Side-chain changes in a minibinder against an archaeal OsmC family peroxiredoxin

The site on this OsmC family peroxiredoxin from a Thermoprotei archaeon poses a mixed chemical problem. Its helices display leucines and tyrosines among charged side chains, with loops along the edges, so a binder has to cover nonpolar surface while accommodating the polar groups around it. All structures described here are computed, and every verdict on whether a change helps, harms or preserves binding comes from calculation rather than measurement.

The target sequence is: MRVDKMQPELTFHVQVEWDGSTGGEAKLSVQPPLRFDTPRDFGGSEAGYCPEELFLASLAACLTTTFAYLRPKLGLEASSLRINATDRVEFRDGGYMVTEAWMKVKLEVKKGQAELARQCVELAAEYCHVTRSIRRCIPVHLEVEVVEV

The starting binder, a 91-residue helical protein, is: DVFFLQIRYVIKKQGGFKSDSPDTMMLIAYAADYVEKNPELSDETRNLVEEIRKKLVKGENVEDVLKKLIKELTEFNGDEELIEEVLKVVQ

Folding the sequences together gives this model.
Amino acid sequence: MRVDKMQPELTFHVQVEWDGSTGGEAKLSVQPPLRFDTPRDFGGSEAGYCPEELFLASLAACLTTTFAYLRPKLGLEASSLRINATDRVEFRDGGYMVTEAWMKVKLEVKKGQAELARQCVELAAEYCHVTRSIRRCIPVHLEVEVVEV
Amino acid sequence: DVFFLQIRYVIKKQGGFKSDSPDTMMLIAYAADYVEKNPELSDETRNLVEEIRKKLVKGENVEDVLKKLIKELTEFNGDEELIEEVLKVVQ
């Protein structure tokens, strides 16, 4: 038992309240609160972010924050990063579900660092806890474009 | 600290610190973080991290420098069982 050290664990908390109509509010750890709603095309008021878009945003944001942690540790000099995230939602077994996701990453780095840049983004996707978790259920594809500046 | 957990994971999974594996690259990132969080570490140890960064930028093999860094950080932490495990694979 001495060699089996327990891994650190982290806990996150969010409180969500329904607004009585088609949306609600999520209280996060920092201000402001996050307003969410059903899109108009689905009969909602569209008075806040669509939950599907929040899912995509959390996936891309987790990759971004993981990259931000890794790049200075590995010595990468990056000046910009942008992610376009898309998923596929299909009707299966009586309901809609996300079946596949894509992340297209474009970043600008110092000349001579393109290979390290690709390695950093690929590592970020492999170690981002959201991507790691989702990949147990659906494919999450990564495409990386690096521009040296 | 997750650095020492990653050492055990890497040794278990691949038997050593292969310089071109993602798990070893993550270990380098955790090592850099550990060094930043422990100001009492020597300048020599901090210089090993910077040497690794320079080699990574150039695409050079970091294995020898990384093994030295891992050994020094493990000895600094003082977990005797982990020190023994590390010594078996960095020789």

In the starting model, binder helix 2 lays M25, M26, I28 and A29 across a surface formed by target L70, K73, L74 and L123, while binder D33 and E36 pair with target K73. Helix 3 adds R53, L56 and V57. Each round alters the parent, meaning the best design so far, and is compared with it.

Round 1 makes the change R53->Y in helix 3, which is predicted to weaken binding greatly. In the parent, the arginine hydrogen-bonds to the backbone of target P72 and K73 and rests against target G75. Its long, flexible side chain suits the exposed carbonyls at the end of a helix, and a rigid tyrosine probably cannot reach them in the same way. The variant yields no reliable model of the complex, and the parent stays.

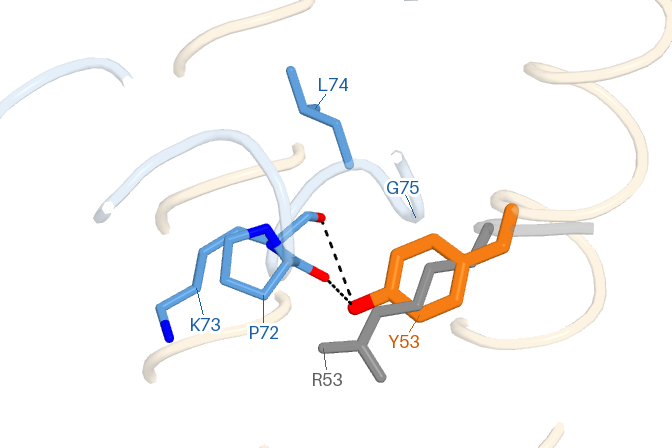
The R53->Y site near target P72, K73, L74 and G75, with the old side chain in gray, the new one in orange and target residues in blue. These views use one predicted model apiece and draw its polar contacts as dashes; the discussion ignores those that don't recur across predictions.

Round 2 introduces G59->Q in the loop after helix 3, and the variant is expected to be a stronger binder. The glycine has no consistent contact with the target, whereas the glutamine lies against target E115 and hydrogen-bonds to target Q119. A neutral amide can both donate and accept hydrogen bonds, which suits this polar edge. The gain apparently outweighs the loss of contacts from binder L5, P22 and E81 to target P8, E126 and R2, respectively. This variant becomes the parent.

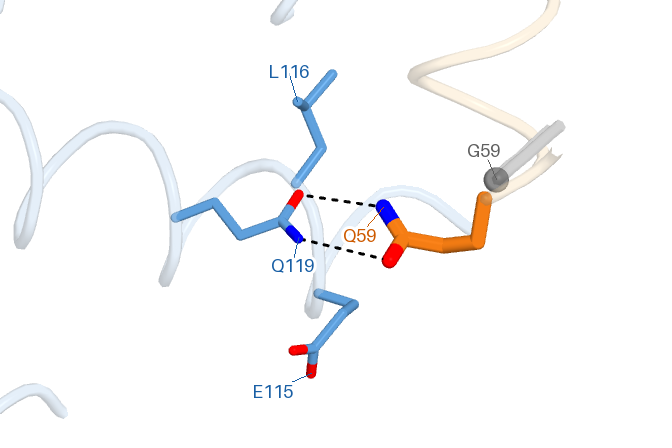
The G59->Q site with target E115, L116 and Q119.

In round 3, A32->V and Q59->Y together are expected to reduce affinity. The valine in helix 2 touches target K73, as the alanine does. The tyrosine contacts target G112, E115 and L116 and hydrogen-bonds to the backbone of G112 and E115, but gives up the bond to target Q119. Binder M25 shifts from target Q119 to L74, binder L56 leaves target L116, and binder D33 loses its close packing with target K73. Either change could cause these disturbances, and neither is kept.

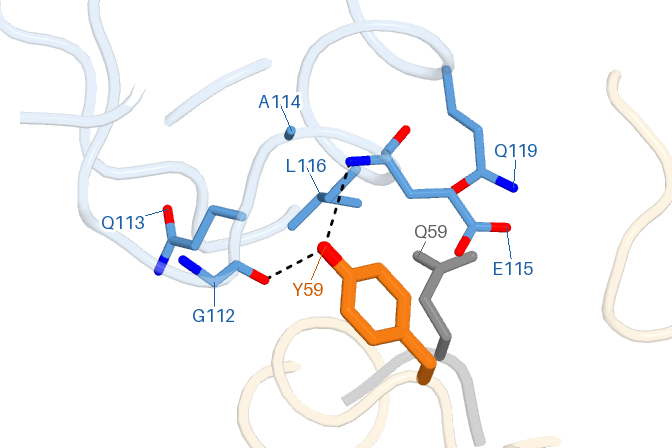
The Q59->Y site with target G112, E115, L116 and Q119.

Round 4 tests L5->E in helix 1, with essentially no change in predicted affinity. The leucine only grazes target P8, and the glutamate has similarly faint contact with target D4 and M6. A position this loosely engaged seems indifferent to the exchange of a nonpolar group for a charge. The parent retains L5.

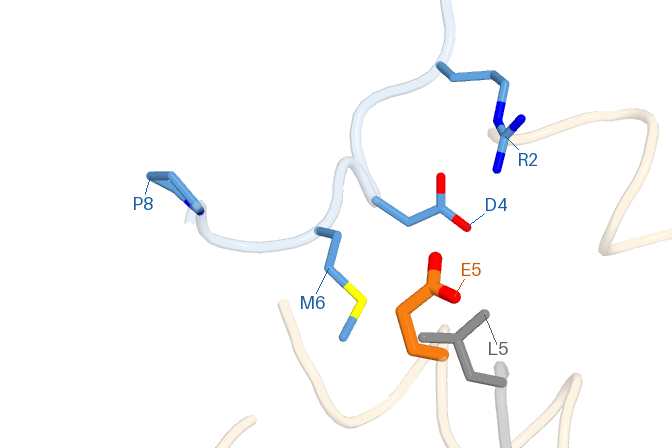
The L5->E site with target R2, D4, M6 and P8.

Round 5 combines P22->V and L56->Y, and the result is expected to be a much weaker binder. In the parent, P22 of helix 2 only brushes target L123, E126 and Y127, while L56 of helix 3 nestles against target L74 and L116. A larger, hydroxyl-bearing ring might fit poorly between those leucines. However, the complex cannot be modelled with confidence and neither change is tested alone, so the cause remains open. Both are discarded.

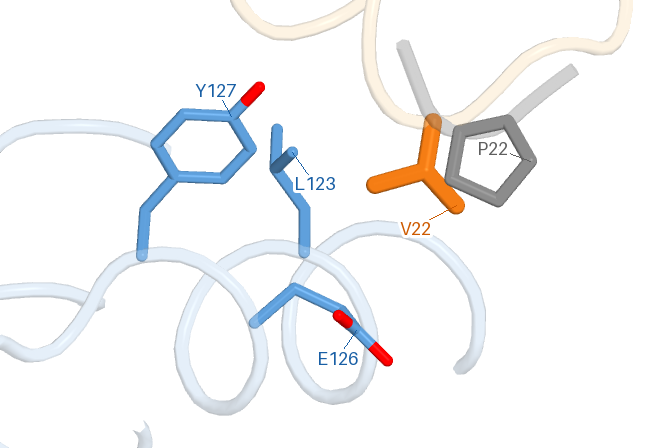
The P22->V site with target L123, E126 and Y127.

The pair P22->D and V57->A, in round 6, is predicted to weaken binding. The aspartate reaches target L123 but places a negative charge close to target E126. In helix 3, the alanine trades the valine's contact with target Q113 for marginal approaches to G112, Q113 and L116. Binder M25 also loses target Q119 and binder L56 loses target L116, although binder D23 no longer sits near the like charge of target E126. Repulsion and thinner packing are both plausible causes, and the parent stands.

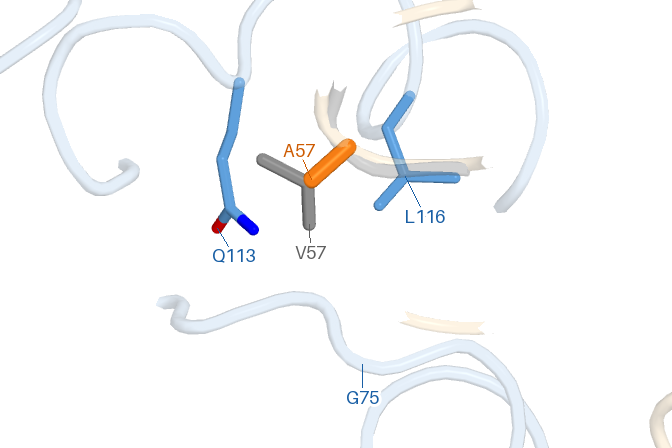
The V57->A site with target G75, Q113 and L116.

Round 7 brings V2->I and M25->L, which are expected to leave affinity about the same. The valine in helix 1 skims target Q7, and the isoleucine has no lasting contact. In helix 2, the leucine keeps the methionine's contact with target Q119 and adds target L74 and L123. Leucine is chemically well matched to these nonpolar neighbors, yet the broader contact brings no evident gain, and neither change is adopted.

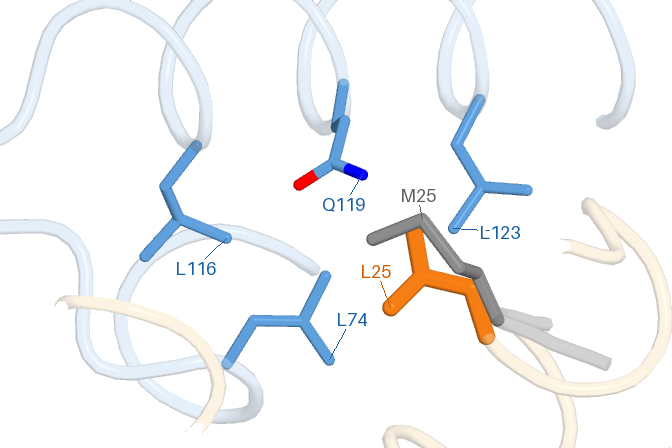
The M25->L site with target L74, L116, Q119 and L123.

In round 8, E36->R in helix 2 is expected to reduce affinity sharply. The glutamate forms a salt bridge with target K73, while the arginine, which carries the same charge as that lysine, finds no stable partner. Binder D33 also loses its own salt bridge to target K73 and its contact with target Y69. The charge reversal thus appears to disrupt the whole acidic arrangement around the lysine. The parent keeps E36.

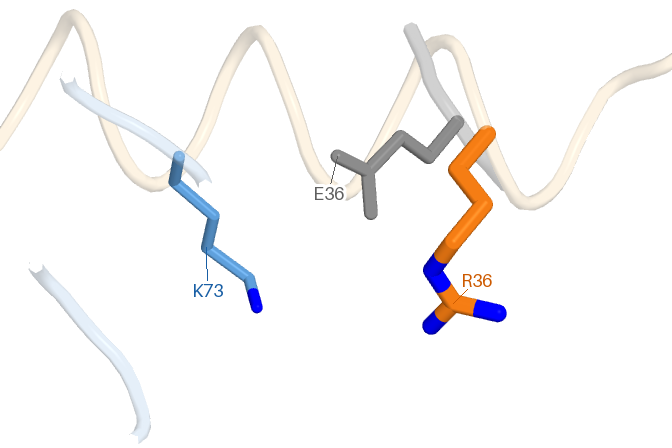
The E36->R site with target K73.

Round 9 pairs V2->M with P22->I, and predicted binding is about equal to the parent's. The methionine lacks even the valine's slight contact with target Q7. The isoleucine sits more fully against target L123 and E126 than the proline does, and binder D23 no longer lies close to target E126. These shifts look favorable around position 22, but they produce no net benefit and are not carried forward.

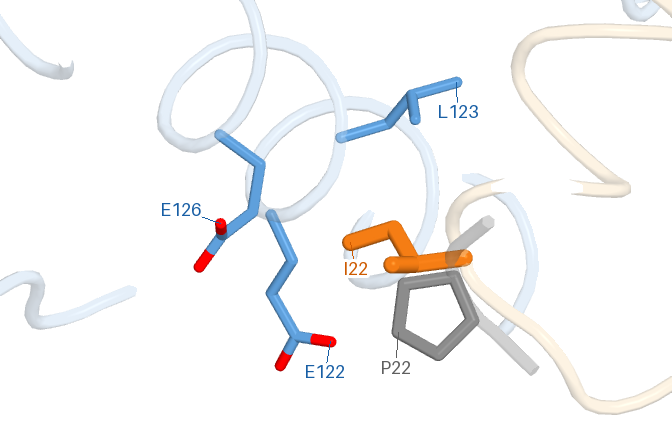
The P22->I site with target E122, L123 and E126.

With V2->Q and E36->D, the round 10 variant is expected to be neither a stronger nor a weaker binder. The glutamine makes no persistent contact in place of the valine's light touch on target Q7. The aspartate, though a methylene shorter than glutamate, preserves the salt bridge to target K73. Taken with round 8, this suggests that charge matters more than length at position 36. The parent is unchanged.

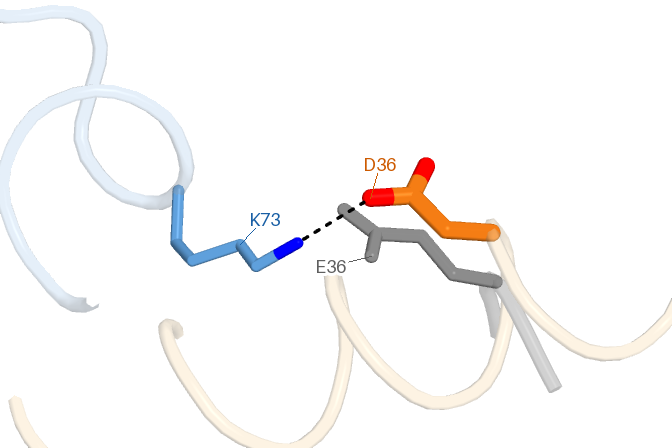
The E36->D site with target K73.

Round 11 applies L5->E together with Y30->D, a combination predicted to strengthen binding. In helix 2, the tyrosine scarcely meets target Y69, whereas the aspartate hydrogen-bonds to it and contacts target M6. The glutamate at position 5 has no regular partner, replacing the leucine's faint contact with target P8. The binder's N-terminus now engages the target's N-terminal loop: binder D1 lies against target K5, and binder D1 and V2 hydrogen-bond to the backbone of target M6. The bond from binder Q6 to target Y127 is lost.

Because L5->E alone is neutral on the same parent, Y30->D is the likelier source of the gain, although the two may cooperate. A short carboxylate is a good acceptor for a tyrosine hydroxyl, and removing the bulky ring may make room for the target loop. Both changes enter the new parent.

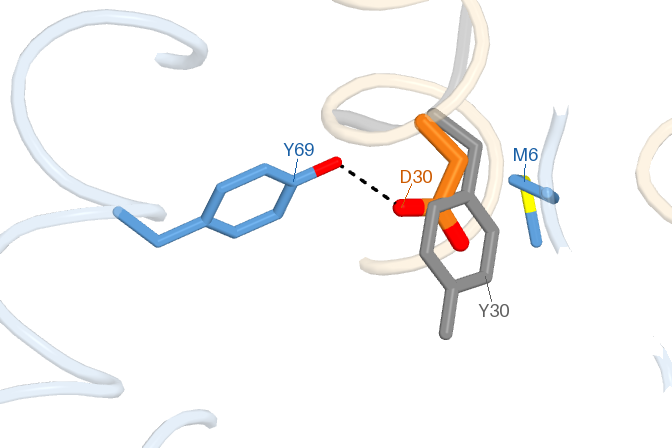
The Y30->D site with target M6 and Y69.

In round 12, D23->L and L56->F give what is expected to be a weaker binder. The aspartate in helix 2 hydrogen-bonds to target Y127, but leucine cannot, and it only grazes that residue. The phenylalanine keeps the contacts of L56 with target L74 and L116. The lost bond is the more visible explanation, though a poorer fit of the ring cannot be excluded. Neither change is retained.

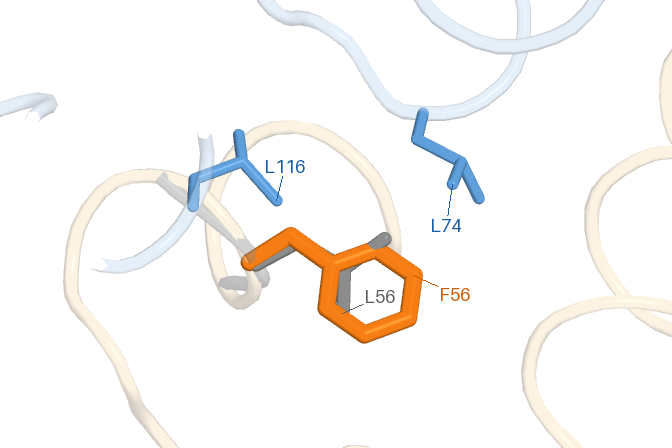
The L56->F site with target L74 and L116.

Round 13 changes P22->K and is predicted to leave binding largely unaltered. The proline in this parent rests against target E126. The lysine keeps that contact, adds target L123 and forms a salt bridge with E126. The charges are complementary, but a flexible ion pair at the rim may gain little over its interactions with water. The parent keeps the proline.

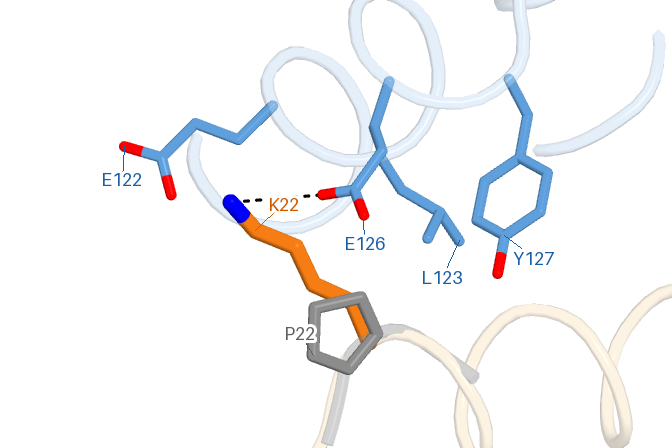
The P22->K site with target E122, L123, E126 and Y127.

For K37->N in round 14, expected affinity is also close to the parent's. The lysine in helix 2 hydrogen-bonds to the backbone of target V3 and lies alongside target D4, while the asparagine bonds to the backbone of D4 instead. Either polar side chain seems able to hold this loop, so a positive charge appears unnecessary here. The change is not adopted.

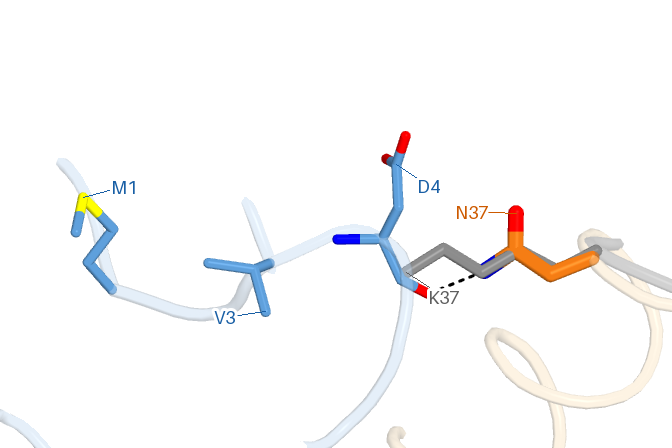
The K37->N site with target M1, V3 and D4.

Round 15 joins I28->V with R53->M, and the pair is predicted to weaken binding substantially. The valine in helix 2 still touches target L74, as the isoleucine does. The methionine lies against target K73, L74 and G75 but cannot reproduce the arginine's hydrogen bonds to the backbone of target P72 and K73. Together with round 1, this points to those bonds as important, although the smaller valine may share the blame. The parent is retained.

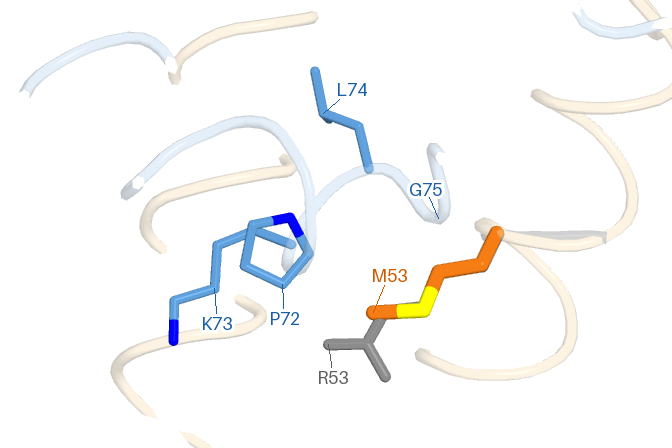
The R53->M site with target P72, K73, L74 and G75.

Round 16 makes A29->Y in the middle of helix 2, which is expected to reduce affinity by a wide margin. The alanine's methyl group sits directly against target K73 and L74, and the tyrosine variant gives no dependable bound structure. There is probably too little space for an aromatic ring where the helices approach so closely. The alanine stays.

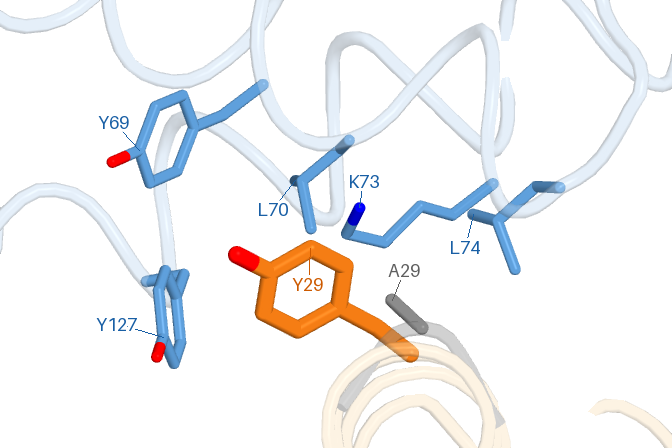
The A29->Y site with target Y69, L70, K73, L74 and Y127.

In round 17, V2->L and V57->Q are predicted to preserve binding at roughly the parent's level. The leucine still touches target M6 and Q7 but lacks the valine's contact with target P8 and its backbone hydrogen bond to M6. Binder D1 also loses its contact with target K5 and its bond to target M6, and binder K37 no longer rests against target D4. The glutamine exchanges contact with target Q113 for a hydrogen bond to the backbone of target G75. The new bond may offset the losses, or these peripheral contacts may matter little. Neither change is kept.

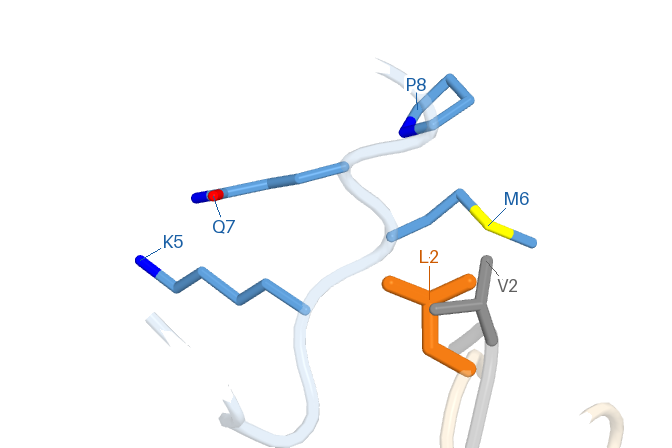
The V2->L site with target K5, M6, Q7 and P8.

The best design overall is the round 11 variant, carrying L5->E, Y30->D and G59->Q. Its interface is modelled with confidence, and it is expected to be a much stronger binder than the starting design.

The final sequence is: DVFFEQIRYVIKKQGGFKSDSPDTMMLIADAADYVEKNPELSDETRNLVEEIRKKLVKQENVEDVLKKLIKELTEFNGDEELIEEVLKVVQ

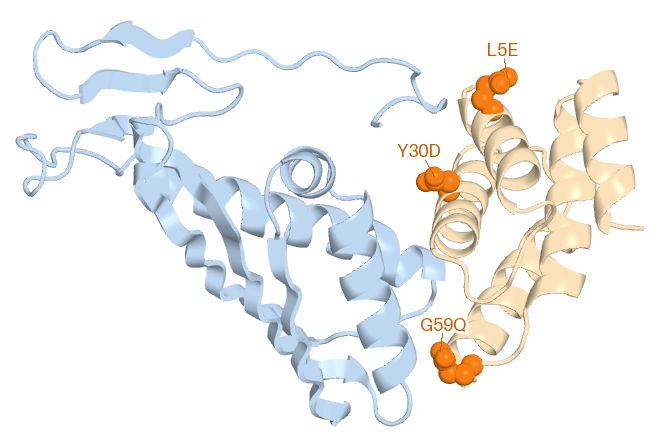
The whole final complex, with the target in pale blue, the binder in pale orange and the side chains that differ from the start as orange spheres.

The predictions favor a binder with a compact nonpolar center surrounded by well-placed polar groups. Binder M25, M26, I28 and L56 cover target L70, L74, L116 and L123, with leucine also tolerated at position 25, while position 29 appears to need a side chain as small as alanine. Target K73 is best met by acidic residues at binder positions 33 and 36, and the backbone of target P72 and K73 by arginine at 53. The models also favor aspartates at binder positions 23 and 30 for target Y127 and Y69, and glutamine at 59 for target Q119. Binder positions 2, 5, 22, 37 and 57 accept some variety without a predicted gain.

The predictions argue against a positive charge at 36, a bulky ring at 29 and the loss of the arginine at 53. Aromatic residues at 56 or 59, aspartate at 22, leucine at 23, valine at 28 or 32 and alanine at 57 also warrant caution, although each appears only alongside another change.